# Shaping an antibody Fv against glycine cleavage system protein H

How can an antibody cover exposed leucine and aromatic side chains while satisfying the charges and strand backbone beside them? That is the problem posed by this site on glycine cleavage system protein H from Crossiella. All structures and binding outcomes here are computed, not measured.

Target: MFVGHQTLRFTRDHTWVRLQGDTLRVGLTEVLTGGLTGLVEVGLPPLGGALHLLAPCGFLATRTWFGDLFTPAAGLVSERNELLFEDPGLVVRDPYESGWLFELRHTGDPLAGTLDGADYLELVSQVL

Starting Fv: VH: EVQLLESGGGVVQPGGSLRLSCAASGFTFKNYSMNWVRQAPGRGLEWVSAIYDSGGYTYYADSVKGRFTISRDNSKNTLYLQMNSLRAEDTAVYYCAKDNYYSYGGWKAIYIDYWGQGTLVTVSS VL: DIVMTQSPLSLPVTPGEPASISCRSSQSLYNIFFGNFLDWYLQKPGQSPQLLIYLASYRESGVPDRFSGSGSGTDFTLKISRVEAEDVGVYYCMQSLTDTDTFGQGTRLEIK

The predicted pose of the binder on its target:
């Protein structure tokens, strides 16, 4: 549950980010993953690919609803969770640990526009 | 104008095979997921199968798993249903059906918005 | 599979009067992003089905505003404020929350 992850930052698109030096790890919050019944595919950006704000970098798909992934920050993809290609269900079962998506080497302020846990909880409680 | 035209129906004995086709026009076929839905004579609707726009993922009702194969050829704007090991309970009008998208932010949900005219499959001894 | 149960199964109506059709699902159809994955279809005599309402309450383009959908969770209703002769046929609800779509058994609307 994201409430116990005080070192994480969050986005309005229901991603979490963990900053470690110049590397940012990205995943999905349980708010989004709780709706991914029957997740069939996670599309991840290519290694070494340049990610741009507001441009799609991947996708999530169930049979009946799907969406583009957007990066929380610009940068170059340094790692991907390739376990998701054969077991996309990791995203749902363990969203904050083994269900991570990709890492990037960021430039600028990678946390600009992100929410802390308290602000994210407030956002989610308005929807729920 | 969206048009979906099914063909390939007919009379077949139990255990036989048929291949249904659905010719699509009036929309960019490769951008939309597609379905087969059937209706036994005098009965209600039963969803049979679905396929993603790319053809990369397919879905089947339990009643047809292992016997039916959905496929598509995006270069020919055509949806297919290969039906093997046919049974009497497979007797129905088979509809080709197109999904549409409802968008919320960067997310989309699908719903069936157009149905073809149907093609009759009769499985009888 | 999610079981969809419609009532009534037969609905005779005088033209100009309202009609109401109920659809109940065996589990909630609610999704935090889209609301309820519940659609309504009409199959007129001798025709293929046509979409009326998607996501519980959105009217498809070209559908008269006398048709409205409502409900949430497990209970859904299609209302026709004033039935016209062209509205005769069988009405189906369908859920698409899971990877297997399922239909209700249908409600036959007839002019009496």
């Amino acid at each position: 549950m994201f409430v116990g992850h005080q070192t994480l930052r969050f986005t309005r698109d229901h991603t979490w980010v963990r900053l470690q030096g110049d590397t940012l790890r990205v995943g999905l919050t349980e708010v989004l993953t709780g709706g991914l019944t029957g997740l069939v595919e996670v599309g991840l950006p290519p290694l070494g690919g340049a990610l741009h704000l507001l441009a799609p970098c991947g996708f999530l798909a169930t049979r009946t609803w799907f969406g583009d992934l957007f990066t929380p920050a610009a940068g170059l993809v340094s790692e991907r969770n390739e376990l998701l290609f054969e077991d996309p269900g990791l995203v749902v079962r363990d969203p904050y640990e083994s269900g991570w998506l990709f890492e990037l080497r960021h430039t600028g302020d990678p946390l600009a526009g992100t929410l802390d846990g308290a602000d994210y909880l407030e956002l989610v409680s308005q929807v729920l | 104008e969206v048009q979906l035209l099914e063909s390939g129906g007919g009379v077949v004995q139990p255990g036989g095979s048929l291949r249904l086709s659905c010719a699509a026009s009036g929309f960019t076929f490769k951008n939309y997921s597609m379905n087969w839905v059937r209706q036994a004579p005098g009965r209600g609707l039963e969803w049979v199968s679905a396929i993603y726009d790319s053809g990369g993922y397919t879905y089947y009702a339990d009643s047809v798993k292992g016997r039916f194969t959905i496929s598509r050829d995006n270069s020919k704007n055509t949806l297919y249903l290969q039906m093997n090991s046919l049974r009497a309970e497979d007797t129905a009008v088979y509809y080709c059906a197109k999904d549409n998208y409802y968008s919320y932010g960067g997310w989309k949900a699908i719903y069936i918005d157009y149905w073809g005219q149907g093609t009759l499959v009769t499985v009888s001894s | 599979d999610i079981v969809m149960t419609q009532s009534p199964l037969s609905l005779p109506v005088t033209p100009g009067e309202p009609a109401s059709i109920s659809c109940r699902s065996s589990q909630s159809l609610y999704n935090i992003f889209f609301g309820n994955f519940l659609d309504w279809y009409l199959q007129k005599p001798g025709q293929s089905p046509q979409l009326l309402i998607y996501l519980a309450s959105y009217r498809e383009s070209g559908v008269p505003d006398r048709f409205s959908g409502s409900g949430s969770g497990t209970d859904f209703t299609l209302k026709i404020s004033r039935v016209e002769a062209e509205d005769v046929g069988v009405y189906y609800c369908m859920q698409s929350l899971t990877d297997t779509d399922t239909f209700g058994q249908g409600t036959r609307l007839e002019i009496k």

HC and LC mark the binder's heavy and light chains, each numbered sequentially; unprefixed residues belong to the target. Each mutant is made from and compared with the reference, the best design so far.

## Mutant 1

Q: Can I order HC p.Ile110Leu/LC p.Asp99Lys without losing binding?

A: Yes, predicted binding holds steady, and the reference stays. HC Leu110 keeps the backbone hydrogen bond to Thr64, and LC Lys99 the one to Arg63. Bonding through backbone may explain why even a charge reversal is tolerated.

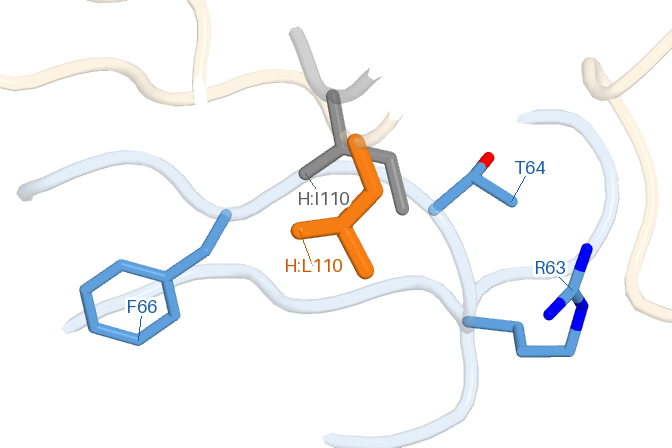
HC p.Ile110Leu beside Arg63, Thr64 and Phe66, with the old side chain gray, the new orange and target residues blue. Only one of the repeated predictions is pictured each time, with dashes for its possible hydrogen bonds; the description keeps to bonds found in a majority of the models.

## Mutant 2

Q: Would the Fv bind better or worse after HC p.Tyr57Phe/HC p.Tyr59Arg?

A: Worse, the prediction says, with no reliable pose. Phenylalanine lacks the hydroxyl that HC Tyr57 offers Glu41, and arginine replaces a ring lying against Val40 and Arg63, possibly repelling the latter.

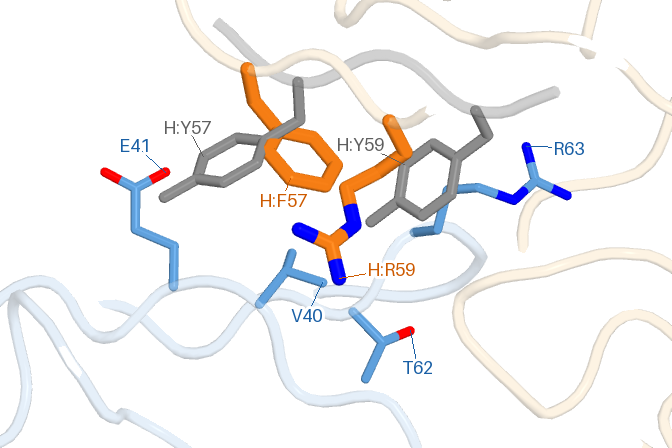
HC p.Tyr57Phe/HC p.Tyr59Arg beside Val40, Glu41 and Arg63.

## Mutant 3

Q: Could you tell me whether LC p.Phe34Asp/LC p.Asp101Glu improves affinity?

A: No, predicted affinity drops sharply, and the pose is uncertain. In the reference, LC Phe34 rests on Trp65 and LC Asp101 forms a salt bridge with Arg63. Charge beside the indole or a longer acid could be responsible.

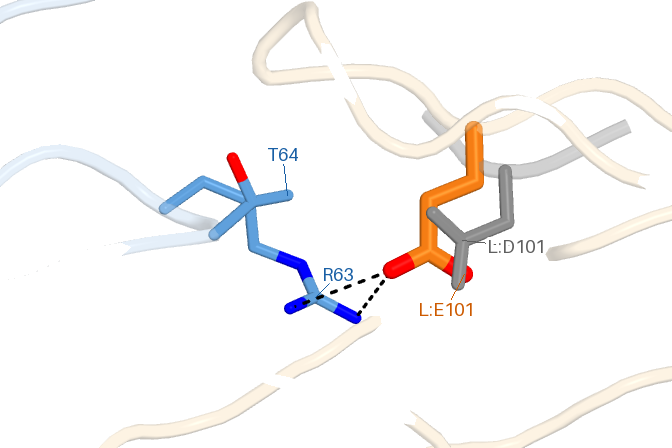
LC p.Asp101Glu beside Arg63 and Thr64.

## Mutant 4

Q: What does HC p.Tyr57Arg/LC p.Phe33Lys do to the interaction?

A: It tightens the modelled interaction, and both mutations enter the reference. HC Arg57 only grazes Glu41, losing tyrosine's hydrogen bond, while LC Lys33 keeps Leu32 but leaves Trp65. These losses do not explain the gain, though new hydrogen bonds from HC Gly106 and HC Trp107 to Asp68 might.

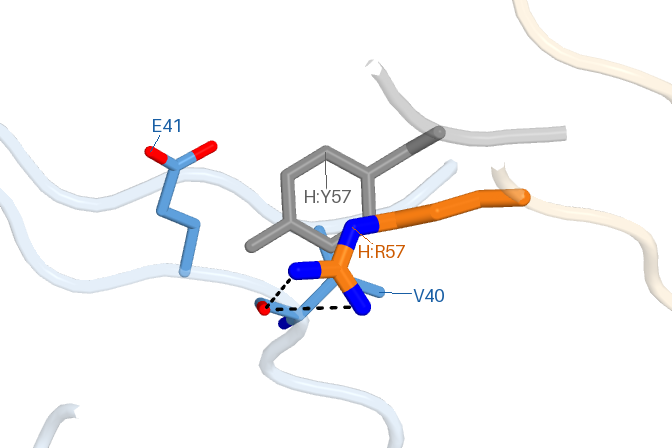
HC p.Tyr57Arg beside Val40 and Glu41.

## Mutant 5

Q: Can I order LC p.Ile32Gln/LC p.Phe34Trp without worrying about binding?

A: No, predicted binding falls steeply, and no dependable pose emerges. LC Ile32 normally nestles among His14, Val31, Leu32 and Val127, a largely nonpolar patch that probably suits glutamine poorly. The added tryptophan may also crowd Trp65.

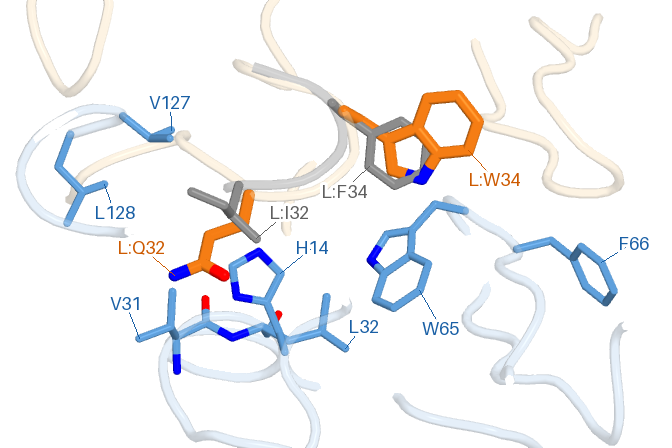
LC p.Ile32Gln/LC p.Phe34Trp, laid onto the earlier pose, beside His14, Val31, Leu32, Trp65 and Val127.

## Mutant 6

Q: Is binding better or worse after LC p.Tyr30Met/LC p.Asn31Met?

A: Neither; it is predicted to be similar, so the reference stands. LC Met30 gives up Leu128, and LC Met31 trades a hydrogen bond to the Leu32 backbone for contact with Leu36 and Trp65, perhaps compensating.

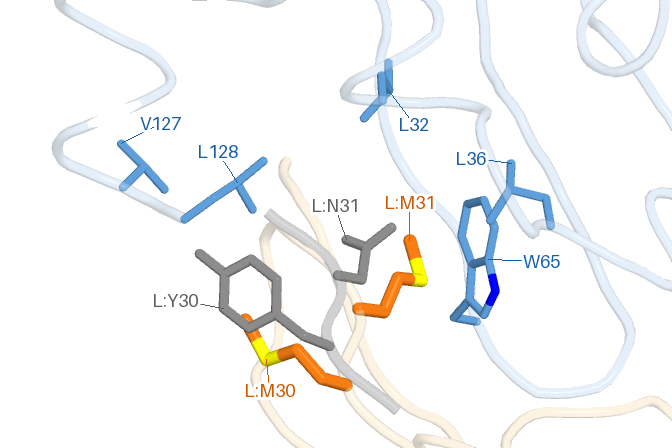
LC p.Tyr30Met/LC p.Asn31Met beside Leu32, Leu36, Trp65 and Leu128.

## Mutant 7

Q: Does HC p.Ala50Trp/HC p.Tyr59Asp improve affinity?

A: No, computed affinity drops. HC Trp50 reaches Val40 as well as Arg63, but HC Asp59 scarcely meets Arg63, and HC Tyr52 loses its hold on Thr62 and Arg63. An opposite charge apparently does not guarantee a salt bridge.

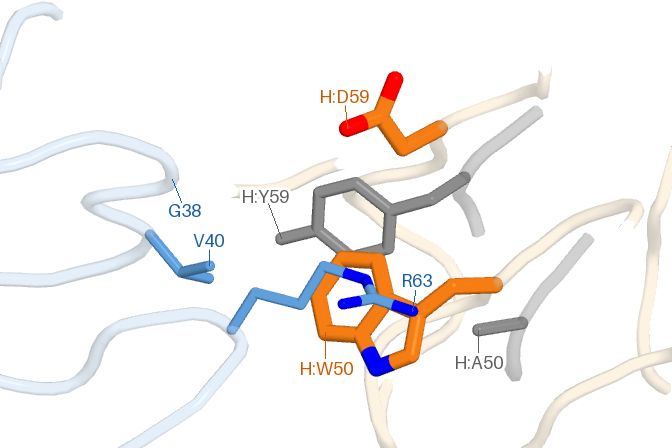
HC p.Ala50Trp/HC p.Tyr59Asp beside Gly38, Val40 and Arg63.

## Mutant 8

Q: How does HC p.Arg57Leu/LC p.Ile32Val affect the interaction?

A: It greatly loosens the predicted interaction. HC Leu57 meets Val40 but removes the positive charge near Glu41. LC Val32, one carbon smaller, keeps Val31 and Leu32 yet loses His14 and Val127, suggesting an underfilled patch.

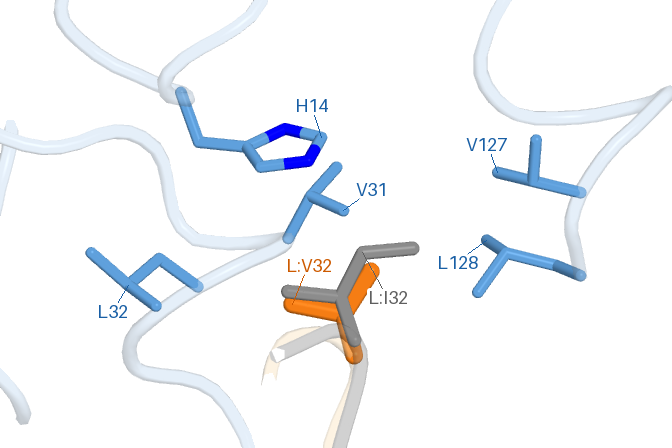
LC p.Ile32Val beside His14, Val31, Leu32 and Val127.

## Mutant 9

Q: Can I order LC p.Phe37Ile/LC p.Asp101Val and keep binding intact?

A: No, binding is expected to drop. LC Ile37 loses the ring's contact with Trp65, and uncharged LC Val101 cannot form the salt bridge with Arg63. Either loss could matter.

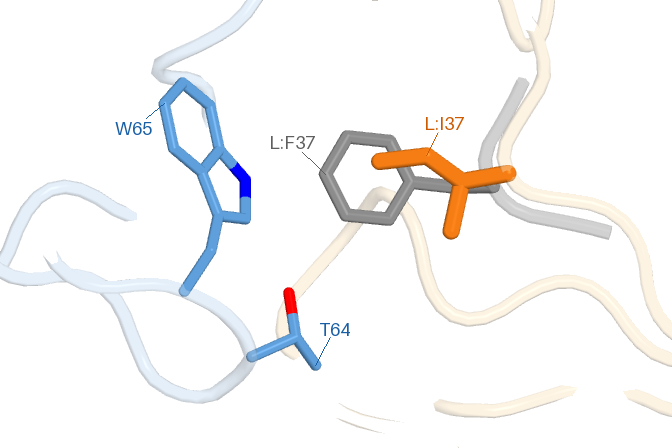
LC p.Phe37Ile beside Thr64 and Trp65.

## Mutant 10

Q: Would the Fv bind better or worse after HC p.Ile110Phe/LC p.Asp99Gly?

A: Better, by prediction, and this becomes the reference. HC Phe110 still lies against Thr64 and Trp65, and both positions keep their backbone hydrogen bonds. The contacts offer no clear explanation, although the larger ring may fill space better.

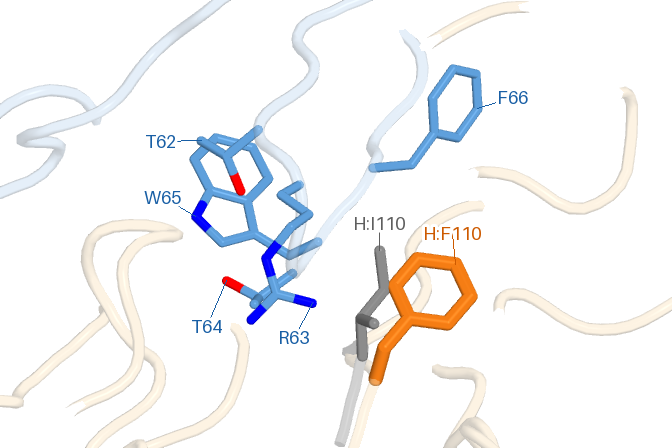
HC p.Ile110Phe beside Thr64 and Trp65.

## Mutant 11

Q: Could you tell me whether LC p.Tyr30Phe/LC p.Gly99Asp raises affinity?

A: No, predicted affinity is steady, and the reference is unchanged. The ring at LC position 30 shifts from Val127 to Leu128. LC Asp99 keeps the backbone bond to Arg63 and adds packing, without evident net benefit.

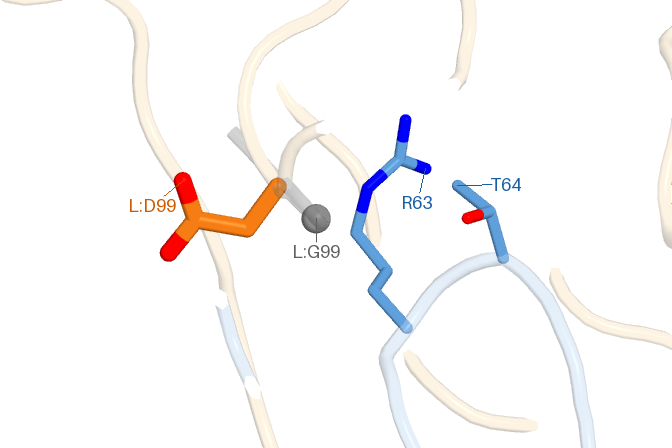
LC p.Gly99Asp beside Arg63 and Thr64.

## Mutant 12

Q: What does HC p.Gly106Ser/LC p.Phe34Leu do to the interaction?

A: It tightens the modelled interaction greatly, and both mutations carry forward. HC Ser106 exchanges glycine's backbone bond to Asp68 for packing against Asp68 and Phe70, while neighbouring HC Trp107 gains Leu36 and Leu60. LC Leu34, like its predecessor, only brushes Trp65. A better-seated HC Trp107 is plausible, but neither mutation is tested alone.

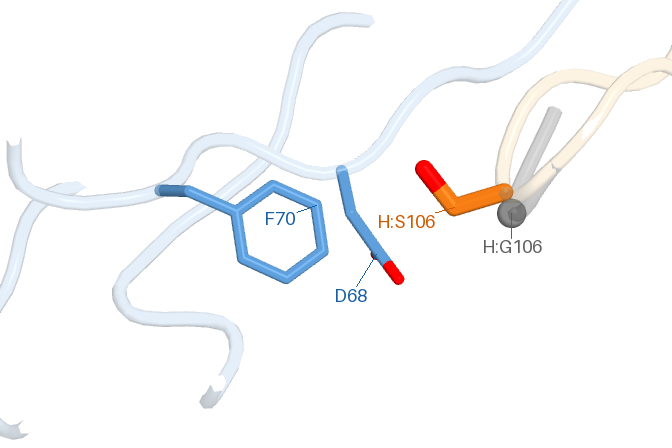
HC p.Gly106Ser beside Asp68 and Phe70.

## Mutant 13

Q: Can I order LC p.Gly99Asp/LC p.Thr100Ser without sacrificing binding?

A: No, predicted binding declines. LC Asp99 retains the backbone bond to Arg63, and LC position 100 makes little contact either way. The cost may be indirect: LC Leu97 loses its hydrogen bond to Trp65, and HC Trp107 leaves Phe66.

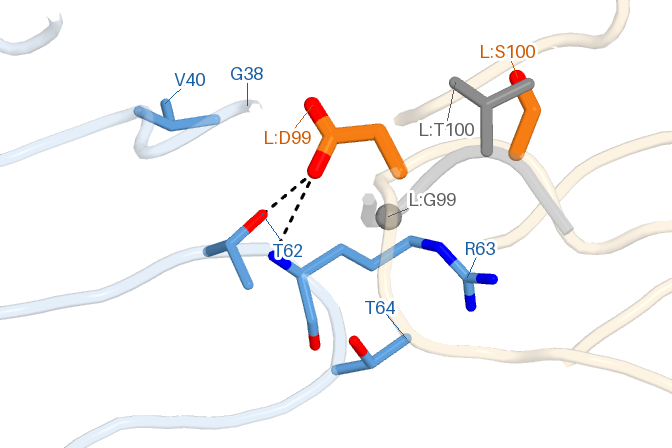
LC p.Gly99Asp/LC p.Thr100Ser beside Thr62, Arg63 and Thr64.

## Mutant 14

Q: Is binding better or worse after HC p.Tyr52Glu/HC p.Ser106Val?

A: Far worse, as modelled. HC Glu52 loses tyrosine's faint contact with Thr62 and Arg63. HC Val106 still meets Asp68 and Phe70, but HC Trp107 parts from Leu36, Leu60 and Phe66, perhaps because branched valine reshapes the loop.

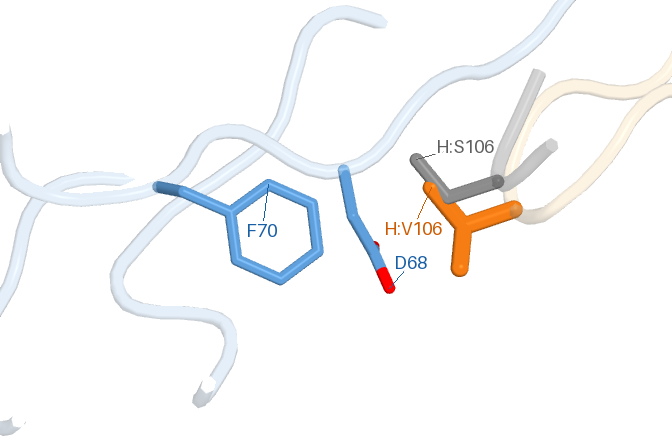
HC p.Ser106Val beside Asp68 and Phe70.

## Mutant 15

Q: Does LC p.Leu97Phe/LC p.Gly99Asp improve affinity?

A: No, computed affinity falls. LC Phe97 keeps Thr37 and adds Gly35 but loses the backbone bond to Trp65, while LC Asp99 still bonds to Arg63. HC Trp107 also loses Leu36 and Leu60, suggesting a wider shift.

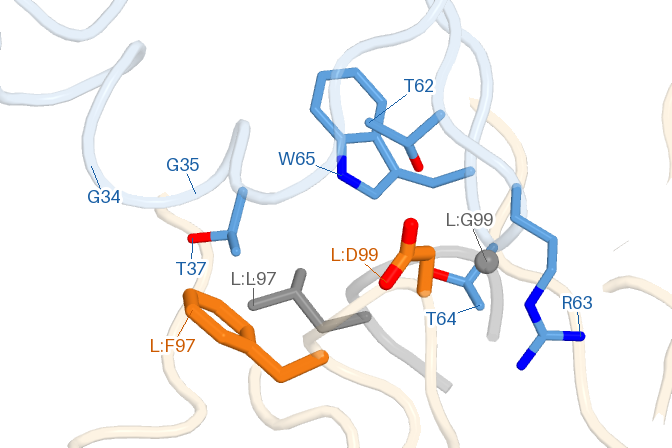
LC p.Leu97Phe/LC p.Gly99Asp beside Gly35, Thr37, Arg63 and Trp65.

## Mutant 16

Q: How does HC p.Tyr59His/LC p.Ser96Thr affect the interaction?

A: It loosens the predicted interaction. HC His59 still rests against Arg63, and LC Thr96 preserves both packing and a backbone bond with Thr64, so the contacts leave the decline unexplained.

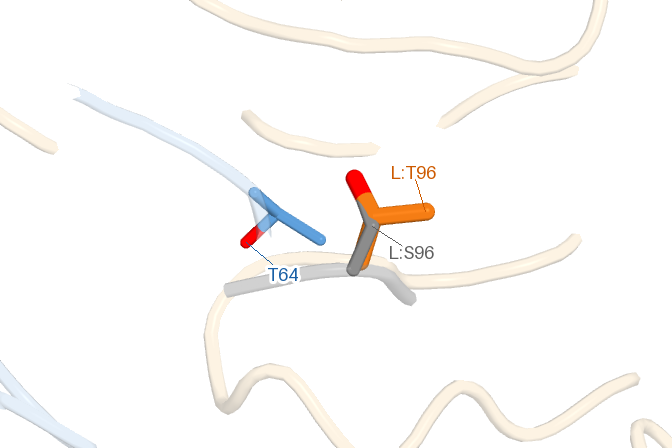
LC p.Ser96Thr beside Thr64.

## Mutant 17

Q: Can I order HC p.Trp107Asp/LC p.Lys33Tyr without losing binding?

A: No, binding is predicted to drop sharply. HC Trp107 spans Leu32, Leu36, Leu60, Trp65, Phe66 and Gly67; aspartate keeps only Gly67 and, though bonding to the Asp68 backbone, brings like charges together. LC Tyr33 covers part of the vacated surface but forfeits lysine's salt bridge with Asp13.

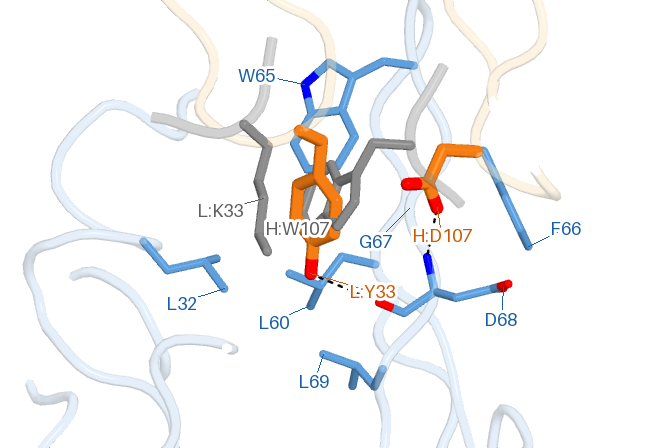
HC p.Trp107Asp/LC p.Lys33Tyr beside Leu32, Leu60, Trp65, Gly67 and Asp68.

## What this target wants

The best design is mutant 12, predicted to bind far better than the start. It carries HC p.Tyr57Arg/HC p.Gly106Ser/HC p.Ile110Phe and LC p.Phe33Lys/LC p.Phe34Leu/LC p.Asp99Gly.

Final Fv: VH: EVQLLESGGGVVQPGGSLRLSCAASGFTFKNYSMNWVRQAPGRGLEWVSAIYDSGGRTYYADSVKGRFTISRDNSKNTLYLQMNSLRAEDTAVYYCAKDNYYSYGSWKAFYIDYWGQGTLVTVSS VL: DIVMTQSPLSLPVTPGEPASISCRSSQSLYNIKLGNFLDWYLQKPGQSPQLLIYLASYRESGVPDRFSGSGSGTDFTLKISRVEAEDVGVYYCMQSLTGTDTFGQGTRLEIK

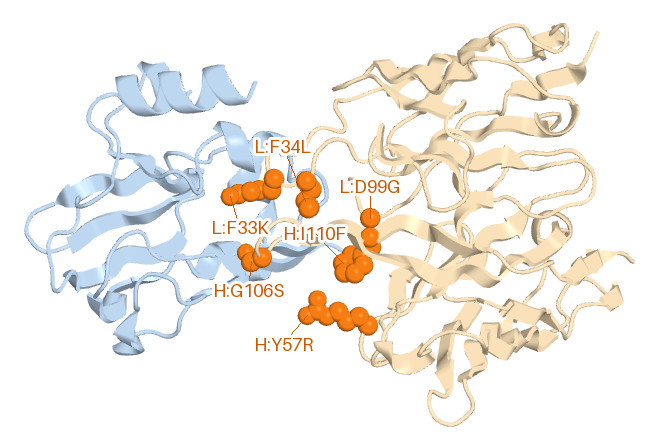
The final complex, with the target pale blue, the binder pale orange and side chains differing from the start as orange spheres.

Because mutations come in pairs, individual preferences are inferences. The predictions favor well-fitted nonpolar side chains: HC Trp107 across the surface around Leu60 and Trp65, LC Ile32 between His14 and Val127, and HC Phe110 and LC Phe37 against Trp65. Small HC Ser106 appears to suit the loop beside that tryptophan anchor.

They also favor matched charges, with LC Asp101 at Arg63, HC Arg57 at Glu41 and LC Lys33 at Asp13. HC Asn35, HC Trp47, HC Ala50 and HC Tyr59 surround Arg63. The backbones of HC Lys108, HC Phe110, LC Ser96, LC Leu97 and LC Gly99 hydrogen-bond along Arg63 to Phe66.

The predictions argue against replacing interface aromatics with acids, shrinking LC Ile32 or making it polar, altering LC Asp101, and adding bulk that may unseat HC Trp107.